# Reshaping a minibinder against GFA

A leucine on one strand of our target offered a binder two things at once: a backbone to pair with and a hydrophobic side chain to lean against. That target was GFA, the glutathione-dependent formaldehyde-activating protein from Pseudomonadota.

Target sequence: MTILKGSCHCGNIQFEVHTGLRDIVKCNCSLCSRKNALMAQAEPEEFVLVSGEDSLGLYQWNTGVARHYFCKNCGIYTHHWRRSKPCFAYNVACIEGVDKDNITEFTQVDGRSFSVTKED

Starting minibinder: QLYRYGGYIYINPLGFALARYREMESEEEARAFIEEHRDIFDSLSEEDLAYLRENFPSYMRFYRPQ

Here is the predicted structure of the unmutated complex.
């Protein structure tokens, strides 16, 4: 069984992912473009905290469908949860031993193009 | 709410409900885990229960909500 170890920058948040990197995405929506992160996916039982729960910050915006977590001490975005799927996504740059600049297999998601009215 | 099990912290009840799923080797283990944590299983939302029943039907047949 694959176990990935992850942390924020200061080390307060320690987490594990009990699967390999899969379904890696990069989104260009307003929040995602600012965090500028490759996010891998995990099933509800595959993402666990080891320690640092008191350092977790929560951010929700728009409809609040995603729960975005970051370290309150160092500011690093670590993961988010979407109940409606349900799934976790986590910041690949937080994973020990992974060089995110060598990741070539990811899907770019265009979040900037959403509109209530399409051109016809 | 946080759920602590096996040295880990689960930040939602759905992940907790499946905490031992991949390690379970018998029906008896599944029944024992569900019964040990019945209060948490009884508190799962309809949405969480629907997900578990759809994706883990063999496991969830051991859970009776009475």
């Amino acid at each position: 069984m694959t176990i990935l170890k992850g942390s924020c920058h200061c080390g307060n948040i320690q987490f594990e992912v009990h699967t390999g990197l899969r379904d890696i995405v990069k989104c260009n929506c307003s929040l995602c473009s600012r965090k500028n992160a490759l996010m891998a996916q995990a099933e509800p039982e595959e993402f666990v905290l080891v320690s640092g729960e008191d350092s977790l910050g929560l951010y929700q915006w728009n409809t609040g469908v995603a729960r975005h977590y970051f370290c309150k001490n160092c500011g690093i975005y670590t993961h988010h949860w979407r109940r409606s799927k349900p799934c976790f996504a986590y910041n690949v740059a937080c994973i020990e031993g992974v060089d995110k600049d060598n990741i070539t297999e990811f899907t770019q998601v265009d979040g900037r193009s959403f509109s209530v009215t399409k051109e016809d | 709410q946080l759920y602590r099990y096996g040295g880990y912290i689960y930040i939602n009840p759905l992940g907790f409900a499946l905490a031992r799923y991949r390690e379970m080797e018998s029906e008896e283990e599944a029944r024992a885990f569900i019964e040990e944590h019945r209060d948490i299983f009884d508190s799962l939302s309809e949405e969480d229960l629907a997900y578990l029943r759809e994706n883990f039907p063999s496991y969830m047949r051991f859970y009776r909500p009475q």

Every structure and binding outcome here was computed, with nothing measured.

In the starting model, the binder's Ile9 made a backbone hydrogen bond with that leucine, target Leu49, while its first and third helices met the target loop carrying Glu43, Pro44 and Glu45. Each candidate mutated the running best, initially this starting binder.

## Candidate 1

We began with lysine in place of Arg22, alanine in place of Glu35 and serine in place of Glu47, one on each helix. Arg22 and Glu47 had formed salt bridges with target Glu46 and Arg83, respectively; Glu35 had no steady partner.

The ranking was essentially unchanged, so the starting design stayed. Lys22 kept its bridge and Ser47 made none, suggesting that the second bridge was dispensable.

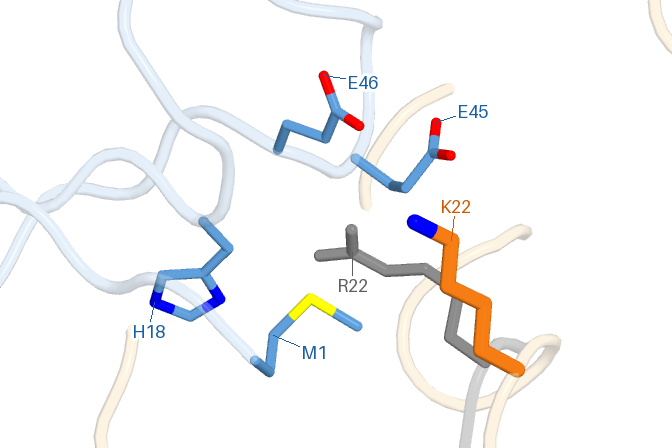
Lysine in place of Arg22 near target His18, Glu45 and Glu46, with the old side chain gray, the new one orange and target residues blue. The close-ups each come from a single predicted structure, whose polar contacts are dashed; a bond that most other predictions lack is treated as absent in the text.

## Candidate 2

Next came serine in place of Asn12, alanine in place of Gly15 and methionine in place of Leu18. Loop residue Asn12 had rested on target Trp81. On the first helix, Gly15 had grazed target Pro44 and Glu45, and Leu18 had touched that glutamate.

The predicted loss was large, and no reliable binding pose emerged. Crowding at position 15 was one possible cause among the three changes.

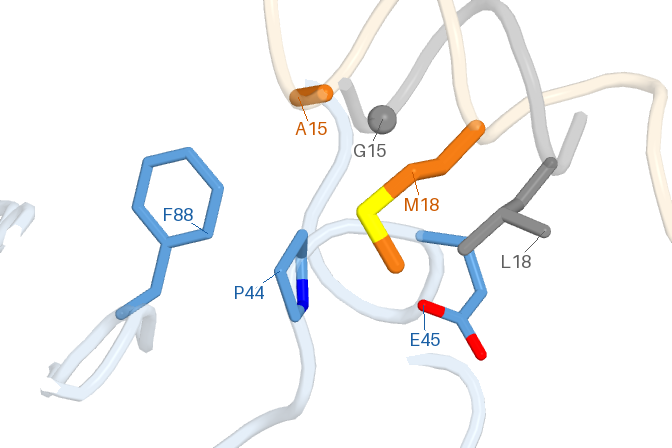
Methionine in place of Leu18 and alanine in place of Gly15, with target Pro44, Glu45 and Phe88.

## Candidate 3

This candidate had leucine in place of Ile11, a loop residue that lay against target Leu49, Tyr69 and Phe88.

It ranked higher and became the running best. Leu11 kept target Leu49 and Phe88, exchanging Tyr69 for Phe47 and His79. Moving the side chain's branch outward probably suited this largely hydrophobic pocket.

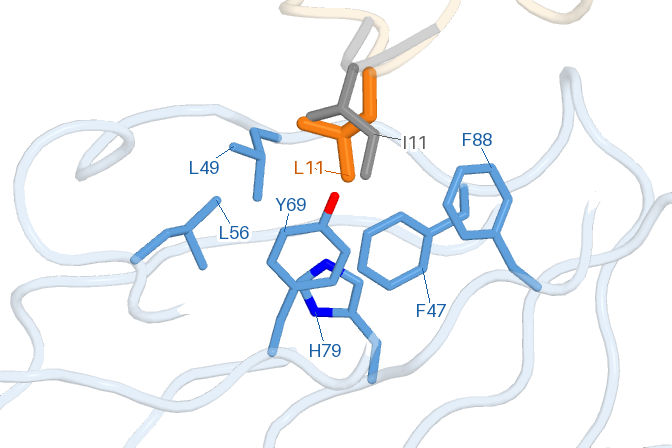
Leucine in place of Ile11 among target Phe47, Leu49, Tyr69, His79 and Phe88.

## Candidate 4

Here we had glutamine in place of Arg38, which had no lasting target contact, and arginine in place of Tyr51. From the third helix, that tyrosine had hydrogen-bonded to target Glu43 and covered target Pro86.

Predicted affinity decreased sharply. Arg51 formed a salt bridge with target Glu43 and touched Pro44, but both it and binder Leu14 left target Pro86. Charge pairing may have been a poor substitute for a ring against proline.

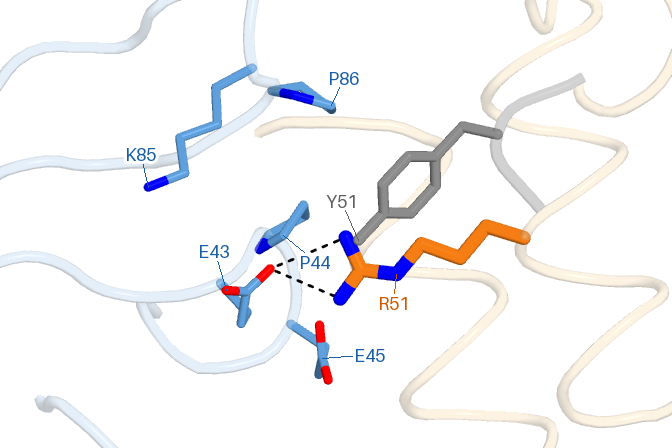
Arginine in place of Tyr51 near target Glu43, Pro44 and Pro86.

## Candidate 5

Glutamine in place of Leu11 came with tyrosine in place of Phe16 and lysine in place of Arg22. Leu11 had occupied the pocket, Phe16 had no regular partner, and Arg22, in this model, had hydrogen-bonded to the backbone of target His18.

The result was a predicted gain, and all three were carried forward. Gln11 hydrogen-bonded to target His79, Lys22 bridged to target Glu45, and binder Leu18 and Tyr51 reached target Pro44. The pocket apparently accepted a polar partner for its histidine, though no mutation could take sole credit.

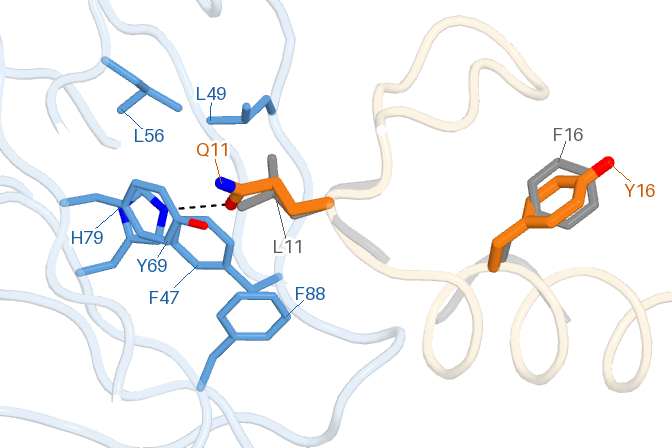
Glutamine in place of Leu11 and tyrosine in place of Phe16, with target Leu49, His79 and Phe88.

## Candidate 6

The next mutation was tryptophan in place of Tyr8. This second-strand tyrosine had hydrogen-bonded to target Glu16 and lain across target His18, Val48 and Val50.

The candidate ranked far lower and could not be placed with confidence. The bulkier ring, lacking the hydroxyl, probably matched neither the shape nor the hydrogen bonding of that surface.

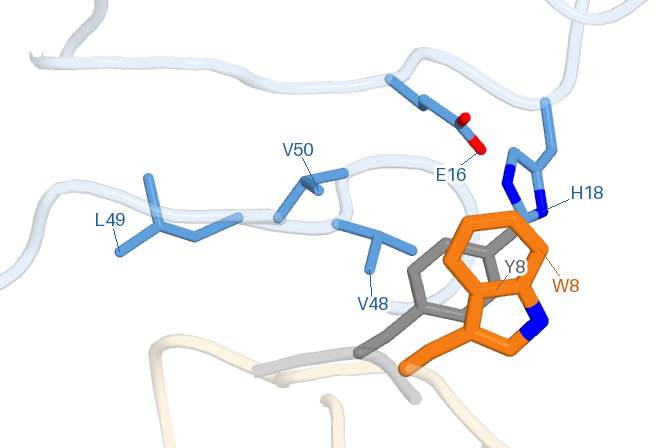
Tryptophan in place of Tyr8 beside target Glu16, His18, Val48 and Val50.

## Candidate 7

This one combined aspartate in place of Gly15, glycine in place of Leu18 and phenylalanine in place of Glu47. Gly15 had skimmed target Pro44 and Glu45, Leu18 had pressed against both, and Glu47 had by then paired with target Arg82.

A large predicted loss followed, with no dependable pose. Plausibly, aspartate repelled the acidic target loop, while glycine removed packing and loosened the helix.

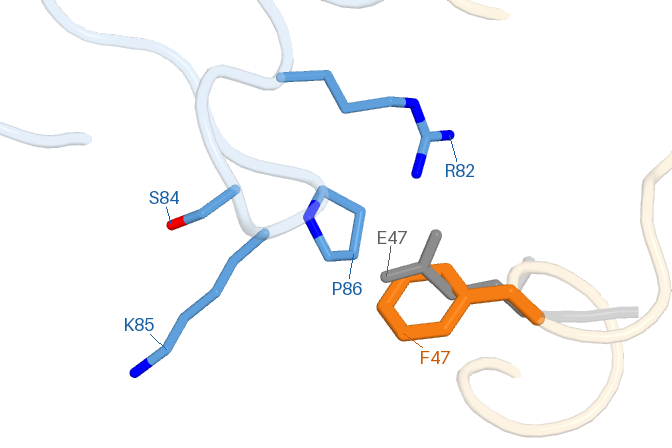
Phenylalanine in place of Glu47, laid onto the earlier pose near target Arg82, Lys85 and Pro86.

## Candidate 8

Then came alanine in place of Glu35, on the second helix, and arginine in place of Asn55, on the third. Neither original residue had touched the target consistently.

Predicted affinity increased, making this the running best. Arg55 formed a salt bridge with target Glu45, while Ala35 still had no partner. Added positive charge beside the acidic loop seemed the likelier explanation, although it was not tested alone.

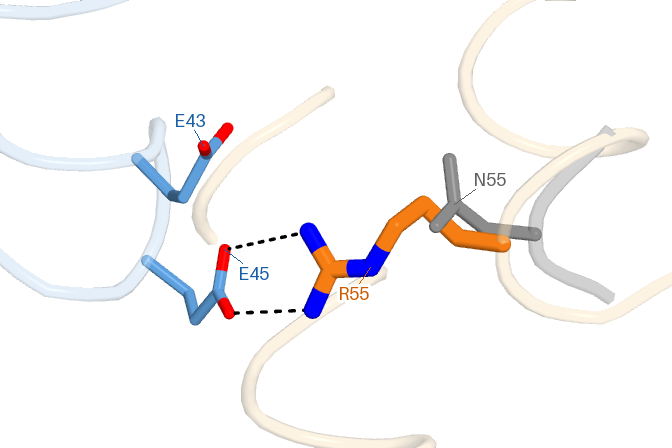
Arginine in place of Asn55 near target Glu43 and Glu45.

## Candidate 9

Tyrosine in place of Leu18 changed a side chain that had nestled against target Pro44 and Glu45.

This ranked much lower. Tyr18 touched only the glutamate, and binder Lys22 and Arg55 both lost their salt bridges to it. The larger ring probably disrupted that arrangement.

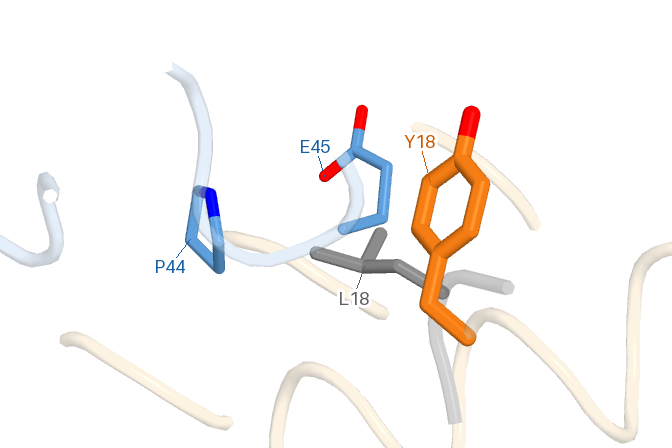
Tyrosine in place of Leu18 beside target Pro44 and Glu45.

## Candidate 10

Aspartate in place of Tyr8 arrived with arginine in place of Gly15 and tryptophan in place of Ala19. Tyr8 had covered the patch around target Glu16, and both small residues had brushed target Glu45.

Predicted affinity decreased steeply, and the pose became uncertain. Lost aromatic packing, repulsion from target Glu16 or added bulk on the helix could each have contributed.

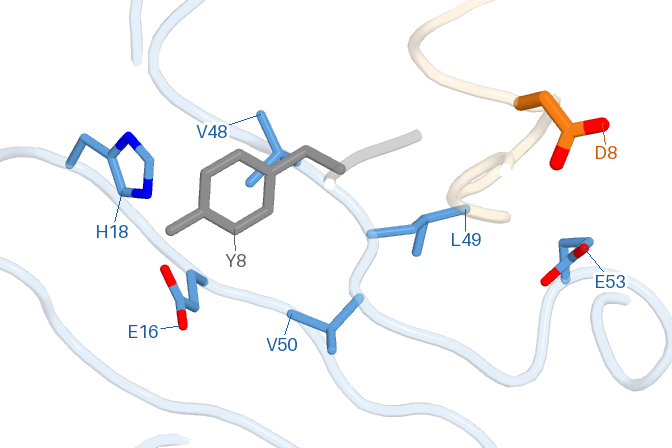
Aspartate in place of Tyr8, laid onto the earlier pose near target Glu16, His18, Val48 and Val50.

## Candidate 11

Histidine in place of Ala19 came alone, at a first-helix position that had only grazed target Glu45.

The predicted loss was large. His19 touched that glutamate just as lightly, so the contacts did not explain the result.

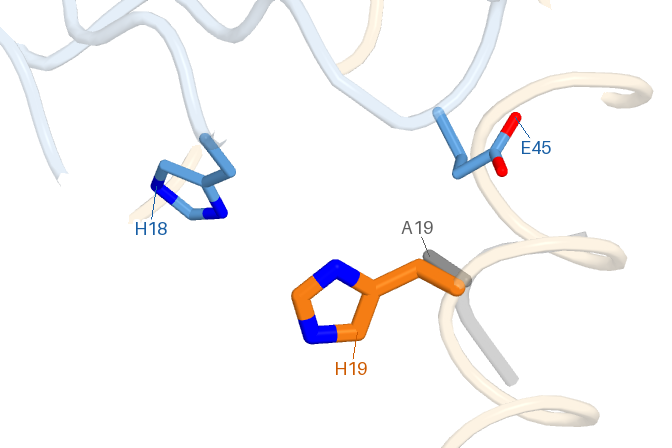
Histidine in place of Ala19 near target His18 and Glu45.

## Candidate 12

Back at the pocket, we had phenylalanine in place of Gln11. The glutamine had touched target Leu49 and Phe88 and hydrogen-bonded to target His79.

The candidate ranked lower. Phe11 reached further, to target Phe47, Leu56 and Tyr69, but gave up the hydrogen bond. Broader packing apparently did not mean a better fit, perhaps because the ring was too bulky.

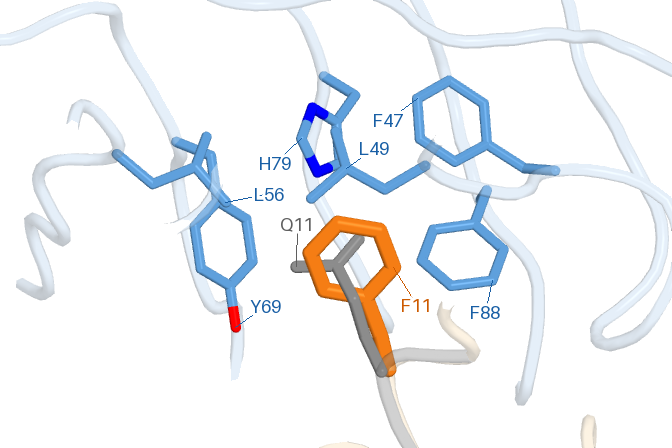
Phenylalanine in place of Gln11 among target Phe47, Leu49, Leu56, Tyr69, His79 and Phe88.

## Candidate 13

This candidate carried threonine in place of Gly15, lysine in place of Tyr51 and histidine in place of Arg55. Gly15 had bordered the acidic loop, Tyr51 had engaged target Glu43, Pro44 and Pro86, and Arg55 had bridged to target Glu45.

It ranked far lower, without a trustworthy pose. All three positions faced the same target loop, so crowding, a missing ring and reduced charge at position 55 may have compounded.

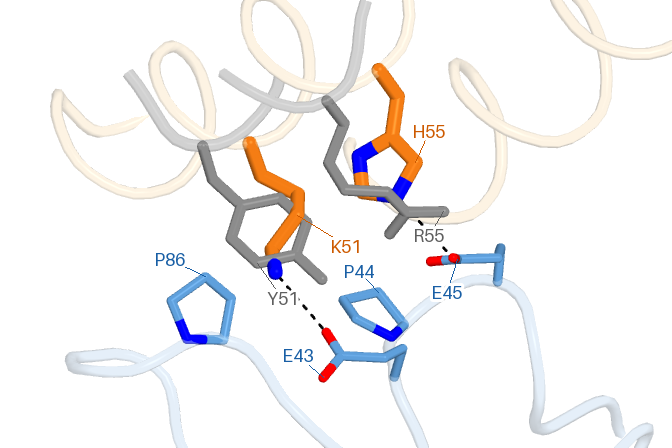
Lysine in place of Tyr51 and histidine in place of Arg55, with target Glu43, Pro44, Glu45 and Pro86.

## Candidate 14

Next were lysine in place of Arg4, histidine in place of Ile9 and methionine in place of Gly15. On the strands, Arg4 had bridged to target Glu53, and Ile9 had lain against target Leu49 and Glu53. Gly15 had skirted target Pro44 and Glu45.

Predicted affinity decreased greatly, leaving the placement unresolved. Histidine may have disturbed the strand pairing, or methionine may have crowded the target loop.

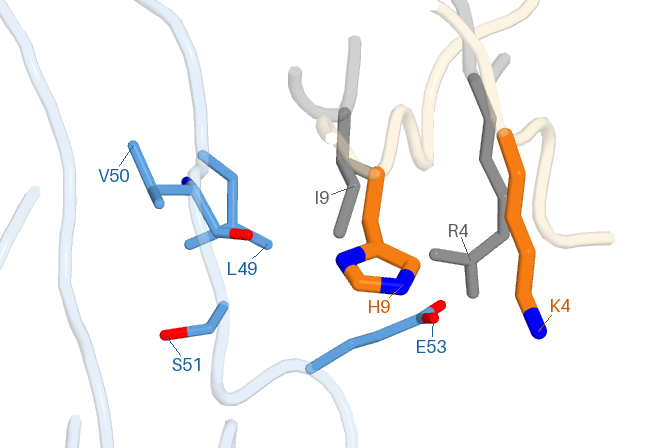
Histidine in place of Ile9 and lysine in place of Arg4, with target Leu49, Val50 and Glu53.

## Candidate 15

Arginine in place of Tyr10 was paired with histidine in place of Glu47. Tyr10 had leaned on target Val48, while Glu47 had only glancing contact with target Ser84, Lys85 and Pro86.

The outcome was a large predicted loss, with no convincing pose. Because position 47 had tolerated serine earlier, losing the strand's tyrosine seemed the likelier cause.

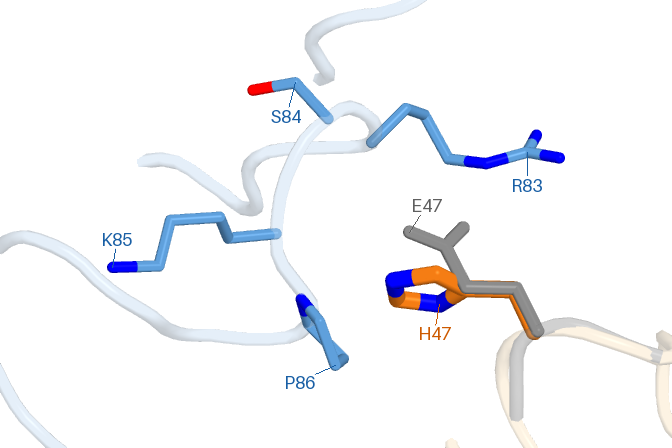
Histidine in place of Glu47, laid onto the earlier pose near target Ser84, Lys85 and Pro86.

## Candidate 16

Here we had valine in place of Tyr10, tryptophan in place of Gly15 and lysine in place of Tyr51. Tyr10 had covered target Val48, Gly15 had brushed the acidic loop, and Tyr51 had met target Glu43, Pro44 and Pro86.

This ranked much lower and had no reliable placement. Removing two interface rings while adding bulk at the glycine probably spoiled the fit.

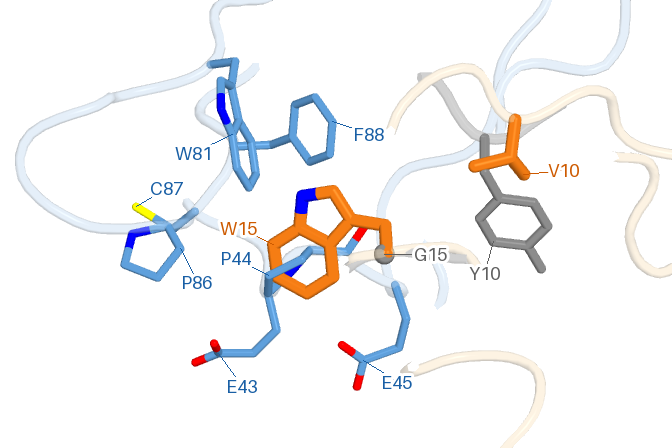
Tryptophan in place of Gly15 and valine in place of Tyr10, laid onto the earlier pose with target Pro44, Glu45, Trp81 and Phe88.

## What the predictions favored

Candidate 8 was the overall best, ranking far higher than the start with a confidently modelled interface. It carried Gln11, Tyr16, Lys22, Ala35 and Arg55.

Final sequence: QLYRYGGYIYQNPLGYALARYKEMESEEEARAFIAEHRDIFDSLSEEDLAYLRERFPSYMRFYRPQ

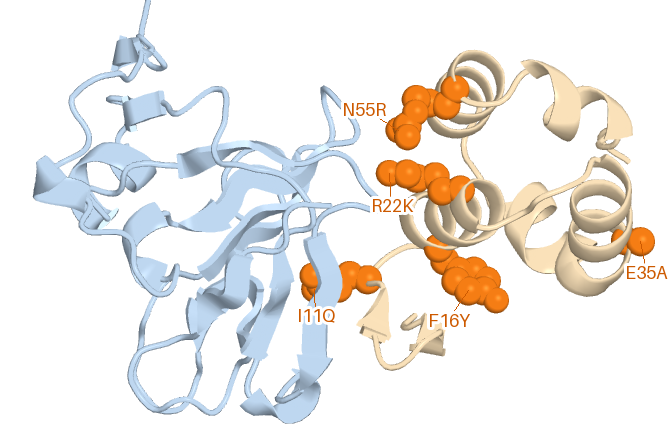
The final complex, with the target pale blue, the binder pale orange and side chains that differ from the start as orange spheres.

The predictions favored keeping the binder's strands intact: Tyr8 against target Glu16 and its neighbors, Ile9 paired with target Leu49, Tyr10 on target Val48, and Arg4 opposite target Glu53. Of these, only Tyr8 was tested alone. At binder position 11, they favored a medium-sized side chain, leucine or a glutamine able to hydrogen-bond to target His79.

Around the acidic target loop, they favored leucine at binder position 18, tyrosine at 51, and positive charges at 22 and 55. They argued against phenylalanine at 11, larger residues at 18 or 19, and replacing the interface tyrosines. Glycine remained the safest choice at 15: every candidate that replaced it lost its predicted pose, although each carried other mutations too.